# Substitutions in a minibinder against a Pseudonocardia anti-sigma factor

The target is an anti-sigma regulatory factor (Ser/Thr protein kinase) from Pseudonocardia, possibly a single domain of it.

Target sequence: MTSIGTATTEGDAAGGHVCWSYGPAPDAPAGVRRRLGPVLEAWRVEGETAEDVLLVVTELVANVVDHAGTPFEITLHREPGVLHVFVRDGCREVPEPRGMDPRSSRGRGLLVVQAVCRDWGYELHDADDPGKTVHAELAA

Starting minibinder: NRERRRQMSQEELRELFLDMYENIDFTEEERRALAEAWEELDREYAAASSEAEKEEVRRGMVNVFKAMLEIDKEKERARQ

Every structure and binding effect here is predicted by computation, not measured.

## The binder's strand and its third helix

We begin with E3G/M8F. The binder's strand residue Glu3 packs and hydrogen-bonds with target Tyr122, and its loop residue Met8 lies against target Leu111, Gln114 and Ala115. The pair is predicted to be neutral, so the starting design remains the incumbent. Phe8 covers the same patch, while Gly3 keeps only the backbone hydrogen bond, which may be what matters there.

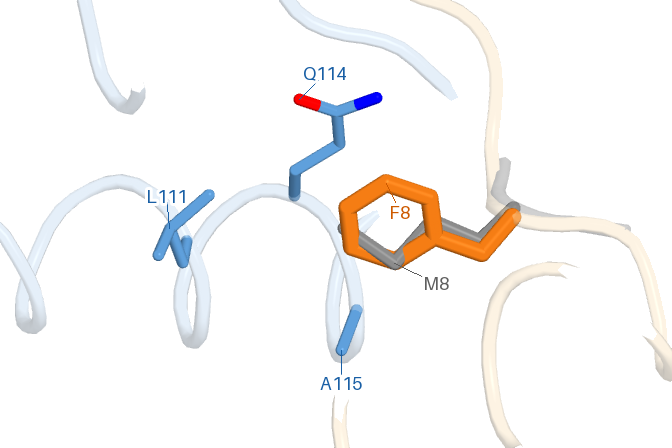
M8F beside target Leu111, Gln114 and Ala115, with the old side chain gray, the new one orange and the target's residues blue. Throughout, dashed lines are the polar contacts of just the one model drawn; only those that persist from model to model count as bonds in the text.

E3D/R5H changes Glu3 along with strand neighbor Arg5, which packs on target Gln114 and Trp120 and pairs with the latter's backbone. Again the calculation shows no real preference, and the incumbent stays. Asp3 and His5 preserve the packing and backbone bonds. Strand pairing runs through the main chain, which probably explains this tolerance.

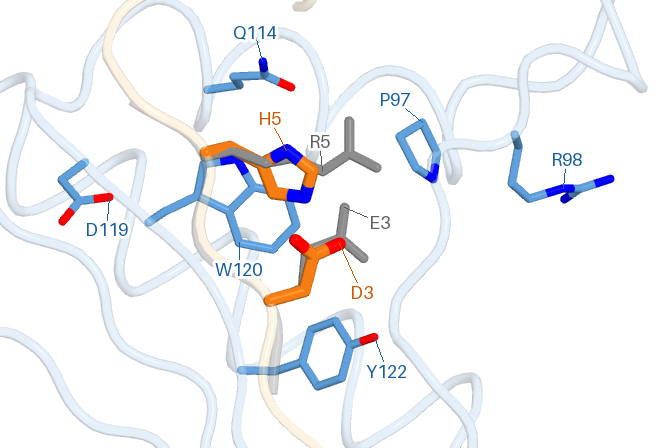
E3D and R5H with target Gln114, Trp120 and Tyr122.

R5Q/R59Q combines that same Arg5 with the binder's Arg59, a third-helix residue forming salt bridges to target Glu48 and Asp52. This candidate is far less likely to bind, by the model. Gln5 keeps Trp120 but loses Gln114, and Gln59 finds no lasting partner. Removing a positive charge from an acidic surface is a plausible cost, though the substitutions are not tested separately.

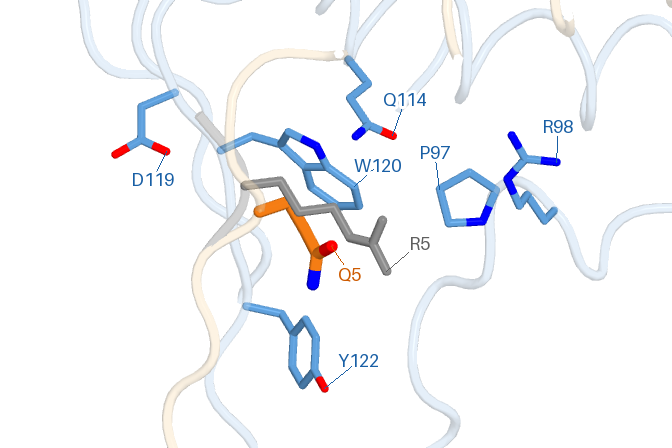
R5Q near target Gln114, Asp119 and Trp120.

Next comes R6M/Q7N/R59L/D72N. In the binder's loop, Arg6 only grazes the target and Gln7 pairs with target Arg118. On the third helix, Arg59 holds its acidic partners and Asp72 bridges to target Arg108. The predicted effect is strongly negative. None of the new residues makes firm contact, so the lost salt bridges and loop hydrogen bond may all contribute.

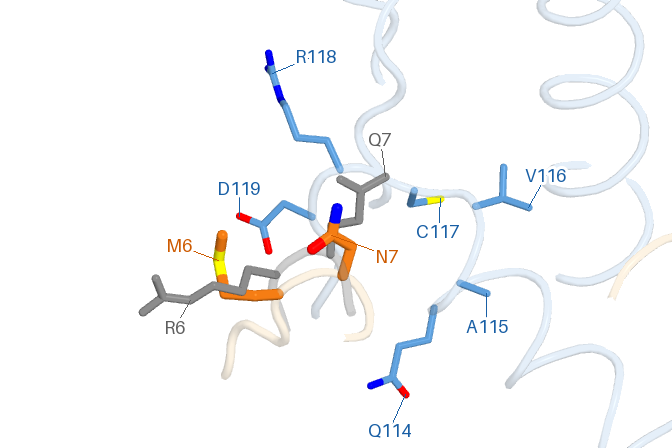
R6M and Q7N near target Gln114, Cys117, Arg118 and Asp119.

In R5K/L69I, the strand's Arg5 changes together with third-helix Leu69, which rests on target Arg108, Gly109 and Val112. The calculation disfavors the pair. Lys5 reproduces the arginine's contacts, but Ile69 misses Gly109, and the binder's Met20 and Phe65 lose target Val112. Isoleucine branches close to the backbone and may fit this shallow surface less well.

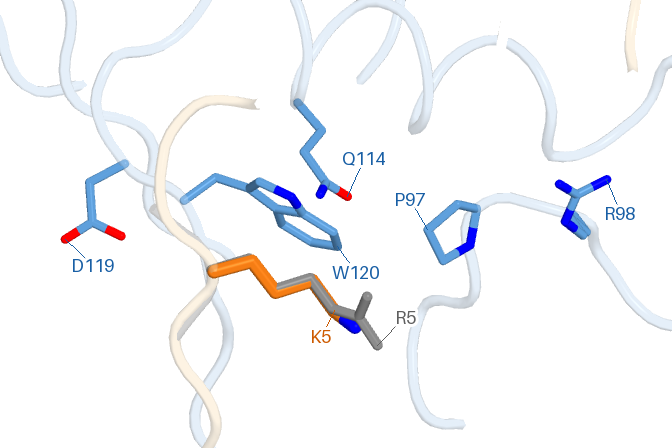
R5K with target Gln114, Asp119 and Trp120.

R4H/Q7M/M20W/K73A spans the binder. Its Arg4 bridges to target Asp119, Gln7 pairs with target Arg118, first-helix Met20 touches target Val112, and third-helix Lys73 bridges to target Glu59. We expect a much weaker binder. Both salt bridges vanish, although His4 still hydrogen-bonds to Asp119. Trp20 spreads over target Arg108, Leu111 and Val112 while the binder's Phe65 loses its packing, which suggests crowding.

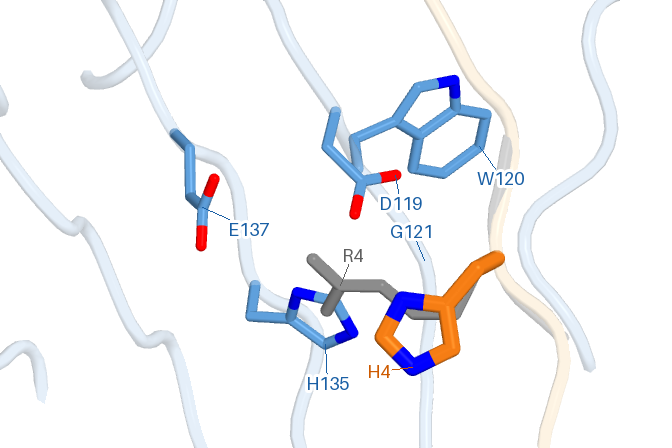
R4H near target Asp119, His135 and Glu137.

With N1P/Q7M/K73Q/E76R we revisit Gln7 and Lys73, adding the binder's Asn1, paired with target Leu124, and its Glu76, hydrogen-bonded to target Ser105. The set is predicted to be highly deleterious. Pro1 and Met7 keep their backbone bonds. However, Gln73 offers target Glu59 only a hydrogen bond, and Arg76 puts positive charge beside target Arg108, so electrostatics is the likely problem.

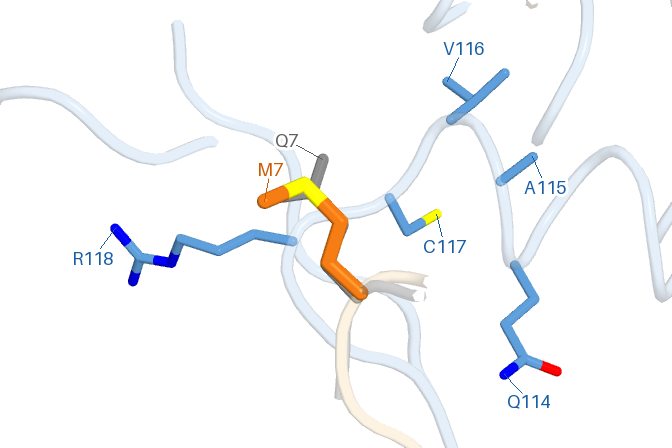
Q7M alongside target Gln114, Cys117 and Arg118.

## Around the target's Leu111 and Val112

M8F/N23Y pairs the binder's Met8, on target Leu111, Gln114 and Ala115, with its first-helix Asn23, which makes a backbone hydrogen bond with target Arg108. The calculation favors this candidate, and it becomes the incumbent. Phe8 occupies the same patch, while Tyr23 packs on target Arg103 and hydrogen-bonds to its backbone. Since M8F was neutral alongside E3G, the tyrosine's hold on this loop may be the difference, though it is never tested alone.

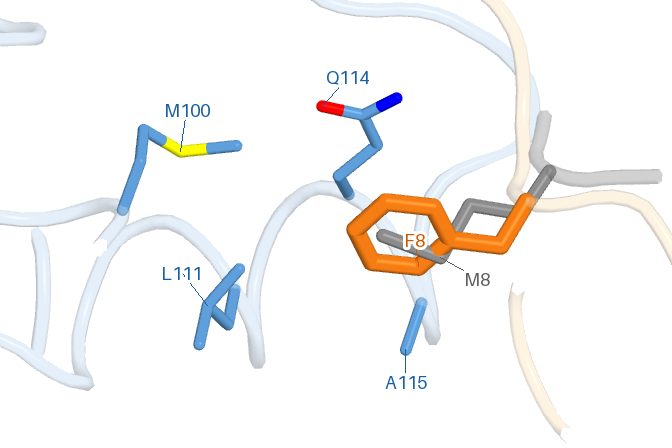
M8F with target Met100, Leu111, Gln114 and Ala115.

R58N/V62A/F65L/L69K reworks the binder's third helix. Arg58 skims target Ala115, Val62 touches target Ala115 and Val116, Phe65 covers target Leu111, Val112 and Ala115, and Leu69 meets target Arg108 and Val112. The predicted effect is large and negative. The model cannot place this binder reliably, so there are no new contacts to read. A lysine facing Val112 and the positive Arg108 is one plausible cause.

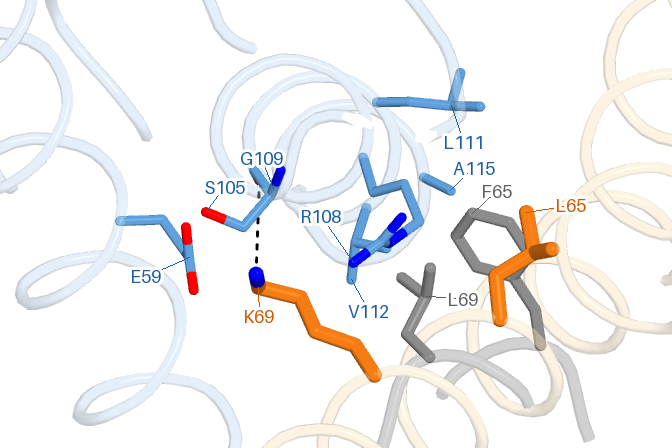
F65L and L69K near target Arg108, Leu111, Val112 and Ala115.

F8R/F65W/L69K/K73E alters the binder's Phe8, Phe65 and Leu69, which together cover the target's helix from Arg108 to Ala115, plus Lys73, the partner of target Glu59. By the model, binding becomes far less likely. Again no trustworthy arrangement emerges. Charges on a largely nonpolar patch, and a glutamate facing another glutamate, could each be responsible.

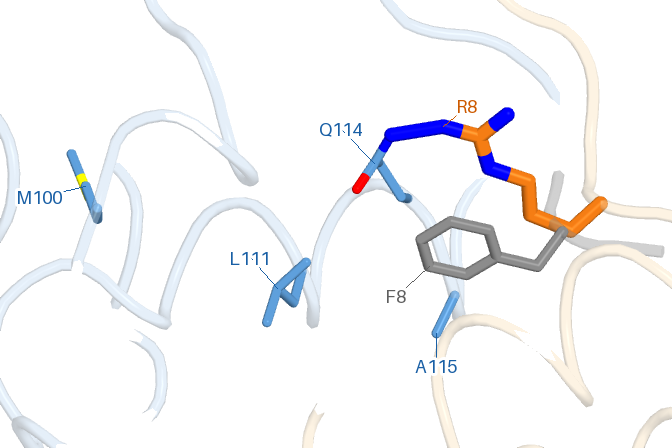
F8R beside target Leu111, Gln114 and Ala115.

Now take F8Q/Y23F/I24V/E76K. The binder's Phe8 sits on its patch and Tyr23 holds target Arg103, while Ile24 and Glu76 only brush target Arg108 and Ser105, respectively. This candidate is strongly disfavored by the calculation. Val24 and Lys76 engage those partners more closely, but Gln8 retains only target Gln114, and Phe23, lacking a hydroxyl, trades Arg103 for target Pro102. Lost nonpolar cover and the lost hydrogen bond probably outweigh the gains.

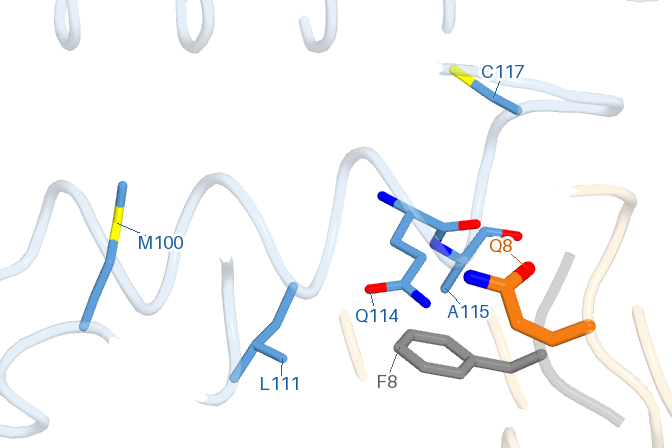
F8Q near target Leu111, Gln114 and Ala115.

F8S/R59M replaces the binder's ring on target Leu111 and Ala115, and its arginine bridging target Glu48 and Asp52. The result is expected to be a far weaker binder. No dependable complex is modelled. Serine is presumably too small and polar for the patch, and methionine cannot form salt bridges.

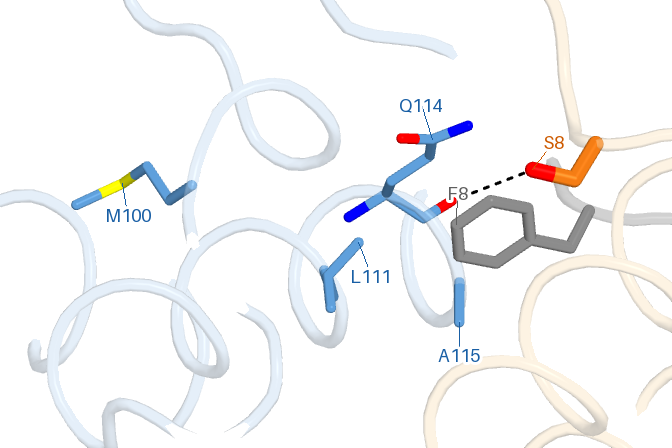
F8S with target Leu111, Gln114 and Ala115.

## The target's edge strand and adjoining loops

In N1S/E3G/R5K/F65L, the binder's Asn1, Glu3 and Arg5 pair with target Leu124, Tyr122 and Trp120, and Arg5 now also bridges to target Glu96. Its Phe65 covers target Leu111, Val112 and Ala115. The set is predicted to be beneficial and is carried forward as the incumbent.

The strand pairing survives, and Lys5 both bridges to and packs on Glu96. Leu65 makes little contact, but the binder's Leu13, Met20 and Tyr23 gain target Ala115, Val112 and Pro102, respectively. A smaller residue at 65 may let the first helix settle closer, although no single substitution can be credited.

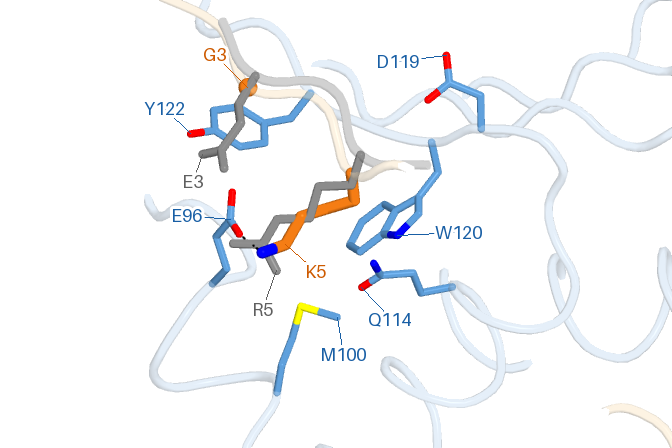
E3G and R5K with target Glu96, Gln114, Trp120 and Tyr122.

S1E/L16F changes the binder's Ser1, paired with target Leu124, and its first-helix Leu16, resting on target Leu111. Here the predicted effect is sharply negative. Glu1 keeps the pairing and Phe16 adds target Val112, yet the binder's Leu13 and Met20 lose their packing and its Arg59 releases target Asp52. The ring may wedge the helices apart, or the new charge may be unwelcome.

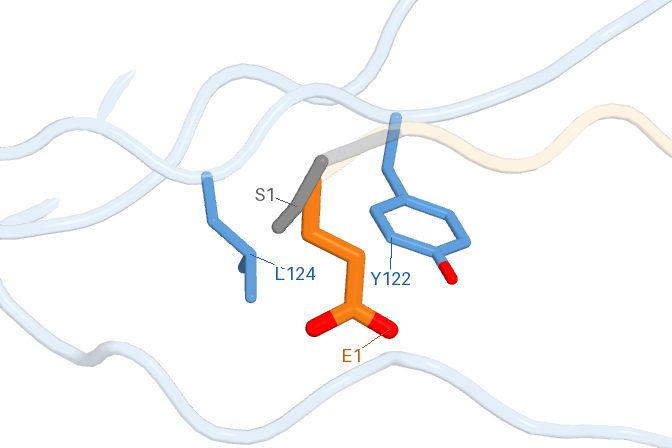
S1E next to target Tyr122 and Leu124.

R2P/K5Q/F8W/D19Y involves the binder's Arg2 on target Glu123, Lys5 on target Glu96, Phe8 on the Leu111 patch, and first-helix Asp19 on target Pro102. The model makes this candidate less likely to bind. Gln5 and Trp8 reach target Arg98 and Tyr19 keeps Pro102, but the Glu96 salt bridge disappears. So does the backbone bond from binder Ser1 to target Leu124, perhaps because proline distorts the strand.

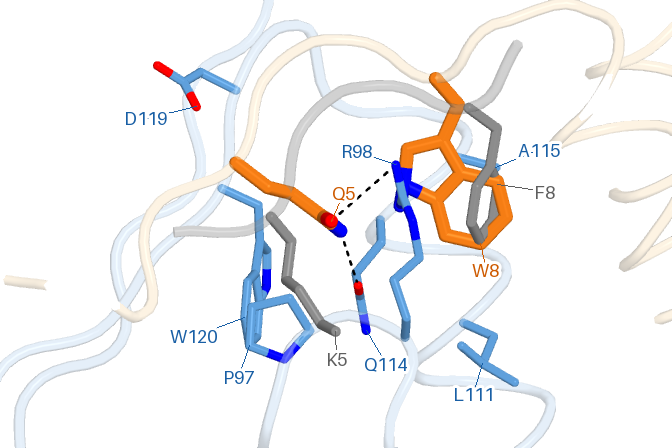
K5Q and F8W near target Pro97, Arg98, Leu111 and Trp120.

Consider S1E/K5A/R6K/K66R. Besides Ser1 and Lys5 in the strand, it changes the binder's Arg6, backbone-bonded to target Gln114, and third-helix Lys66, which bridges to target Glu51 and Asp52 and packs on target Leu55 and Val116. The calculation heavily disfavors it. Backbone bonds persist, but Ala5 loses target Glu96 and Gln114, and Arg66 keeps its bridges while losing Val116. Those losses may matter, as may Glu1, which both recent large drops share.

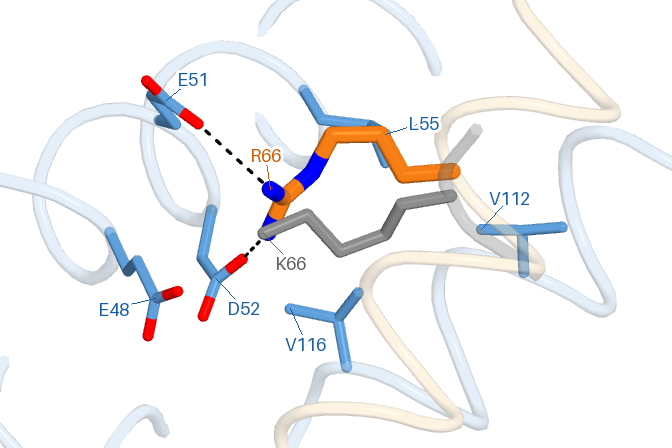
K66R among target Glu51, Asp52, Leu55 and Val116.

K5Y/D19Y/K66R/L69I returns to the binder's Lys5 and Lys66, with Asp19 on target Pro102 and Leu69 on target Arg108, Gly109 and Val112. A much weaker binder is expected. Tyr5 packs broadly, from target Pro97 to Tyr122, but gives up the Glu96 bridge, and Tyr19 hardly reaches the target. Arg66 again misses Val116, and Ile69 again misses Gly109. Extra aromatic packing apparently cannot make up for these losses.

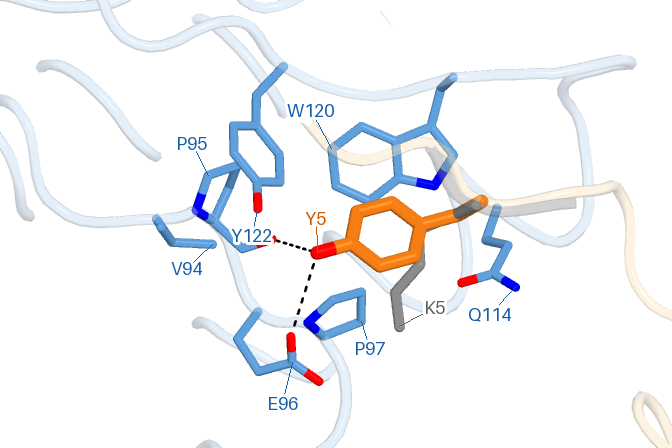
K5Y near target Pro95, Pro97, Gln114, Trp120 and Tyr122.

## The face of the target's Arg108 helix

F8I/I24Y changes two binder loop residues: Phe8, on target Leu111, Gln114 and Ala115, and Ile24, on target Arg108. The pair is predicted to be severely deleterious. Tyr24 still meets Arg108, but Ile8 reaches only Ala115, and the binder's Arg4 loses target Trp120, Gly121 and His135. Position 8 seems to need reach as well as hydrophobicity.

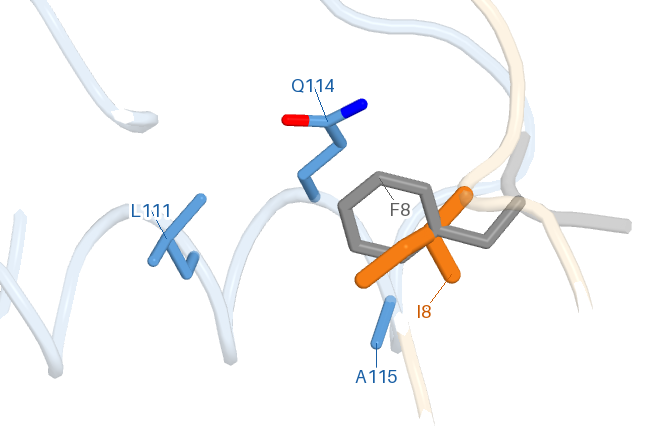
F8I beside target Leu111, Gln114 and Ala115.

R6T/D19W/L69M/D72T touches the binder's Arg6 at target Gln114, Asp19 at target Pro102, Leu69 over target Gly109 and its neighbors, and Asp72, bridged to target Arg108. Binding is far less likely, by the model. Thr6 keeps the backbone bond and Trp19 adds target Leu111, but Met69 holds only target Val112 and Thr72 merely packs on Arg108. The binder's Glu76 takes over the salt bridge, apparently without making up for the looser fit.

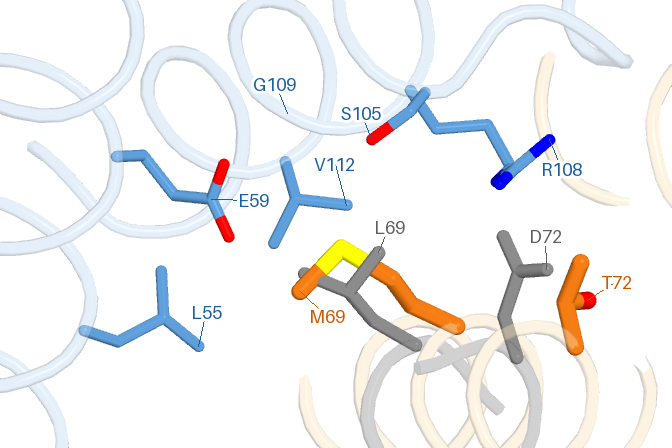
L69M and D72T near target Arg108, Gly109 and Val112.

## What the target wants

The best design overall carries N1S/E3G/R5K/M8F/N23Y/F65L. It is predicted to bind far better than the start, with a confidently modelled interface.

Final minibinder: SRGRKRQFSQEELRELFLDMYEYIDFTEEERRALAEAWEELDREYAAASSEAEKEEVRRGMVNVLKAMLEIDKEKERARQ

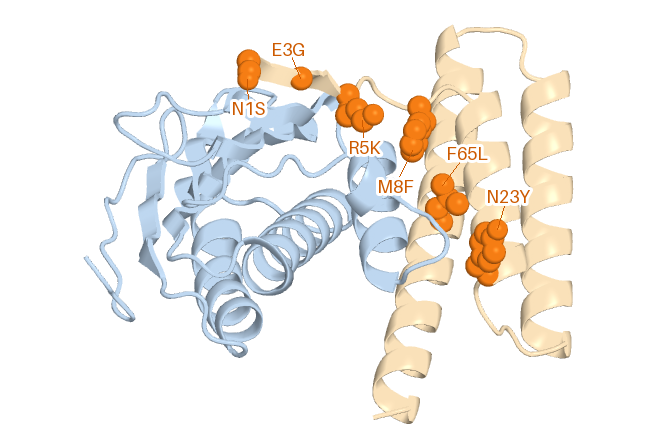
The whole final complex, with the target pale blue, the binder pale orange and side chains that differ from the start as orange spheres.

The predictions favor a binder strand whose positions 1, 3 and 5 pair with target Leu124, Tyr122 and Trp120. Position 3 can do without a side chain, while Arg4 and Lys5 supply positive charge for target Asp119 and Glu96.

Against the target's helix from Arg108 to Val116, they favor nonpolar residues that fit: binder Phe8, Leu16, Met20, Val62 and Leu69, with room for leucine at 65. Binder Tyr23 offers a ring to the target's Pro102 and Arg103.

Around that core, they favor complementary charges. The binder's Arg59, Lys66 and Lys73 face the target's acidic Glu48, Glu51, Asp52 and Glu59, and its Asp72 faces target Arg108.

Because every candidate combines substitutions, the warnings are inferences. The predictions argue against removing those charges, placing positive residues near target Arg108, making binder position 8 short or polar, replacing Leu69, or adding bulky rings at 16, 19 and 20.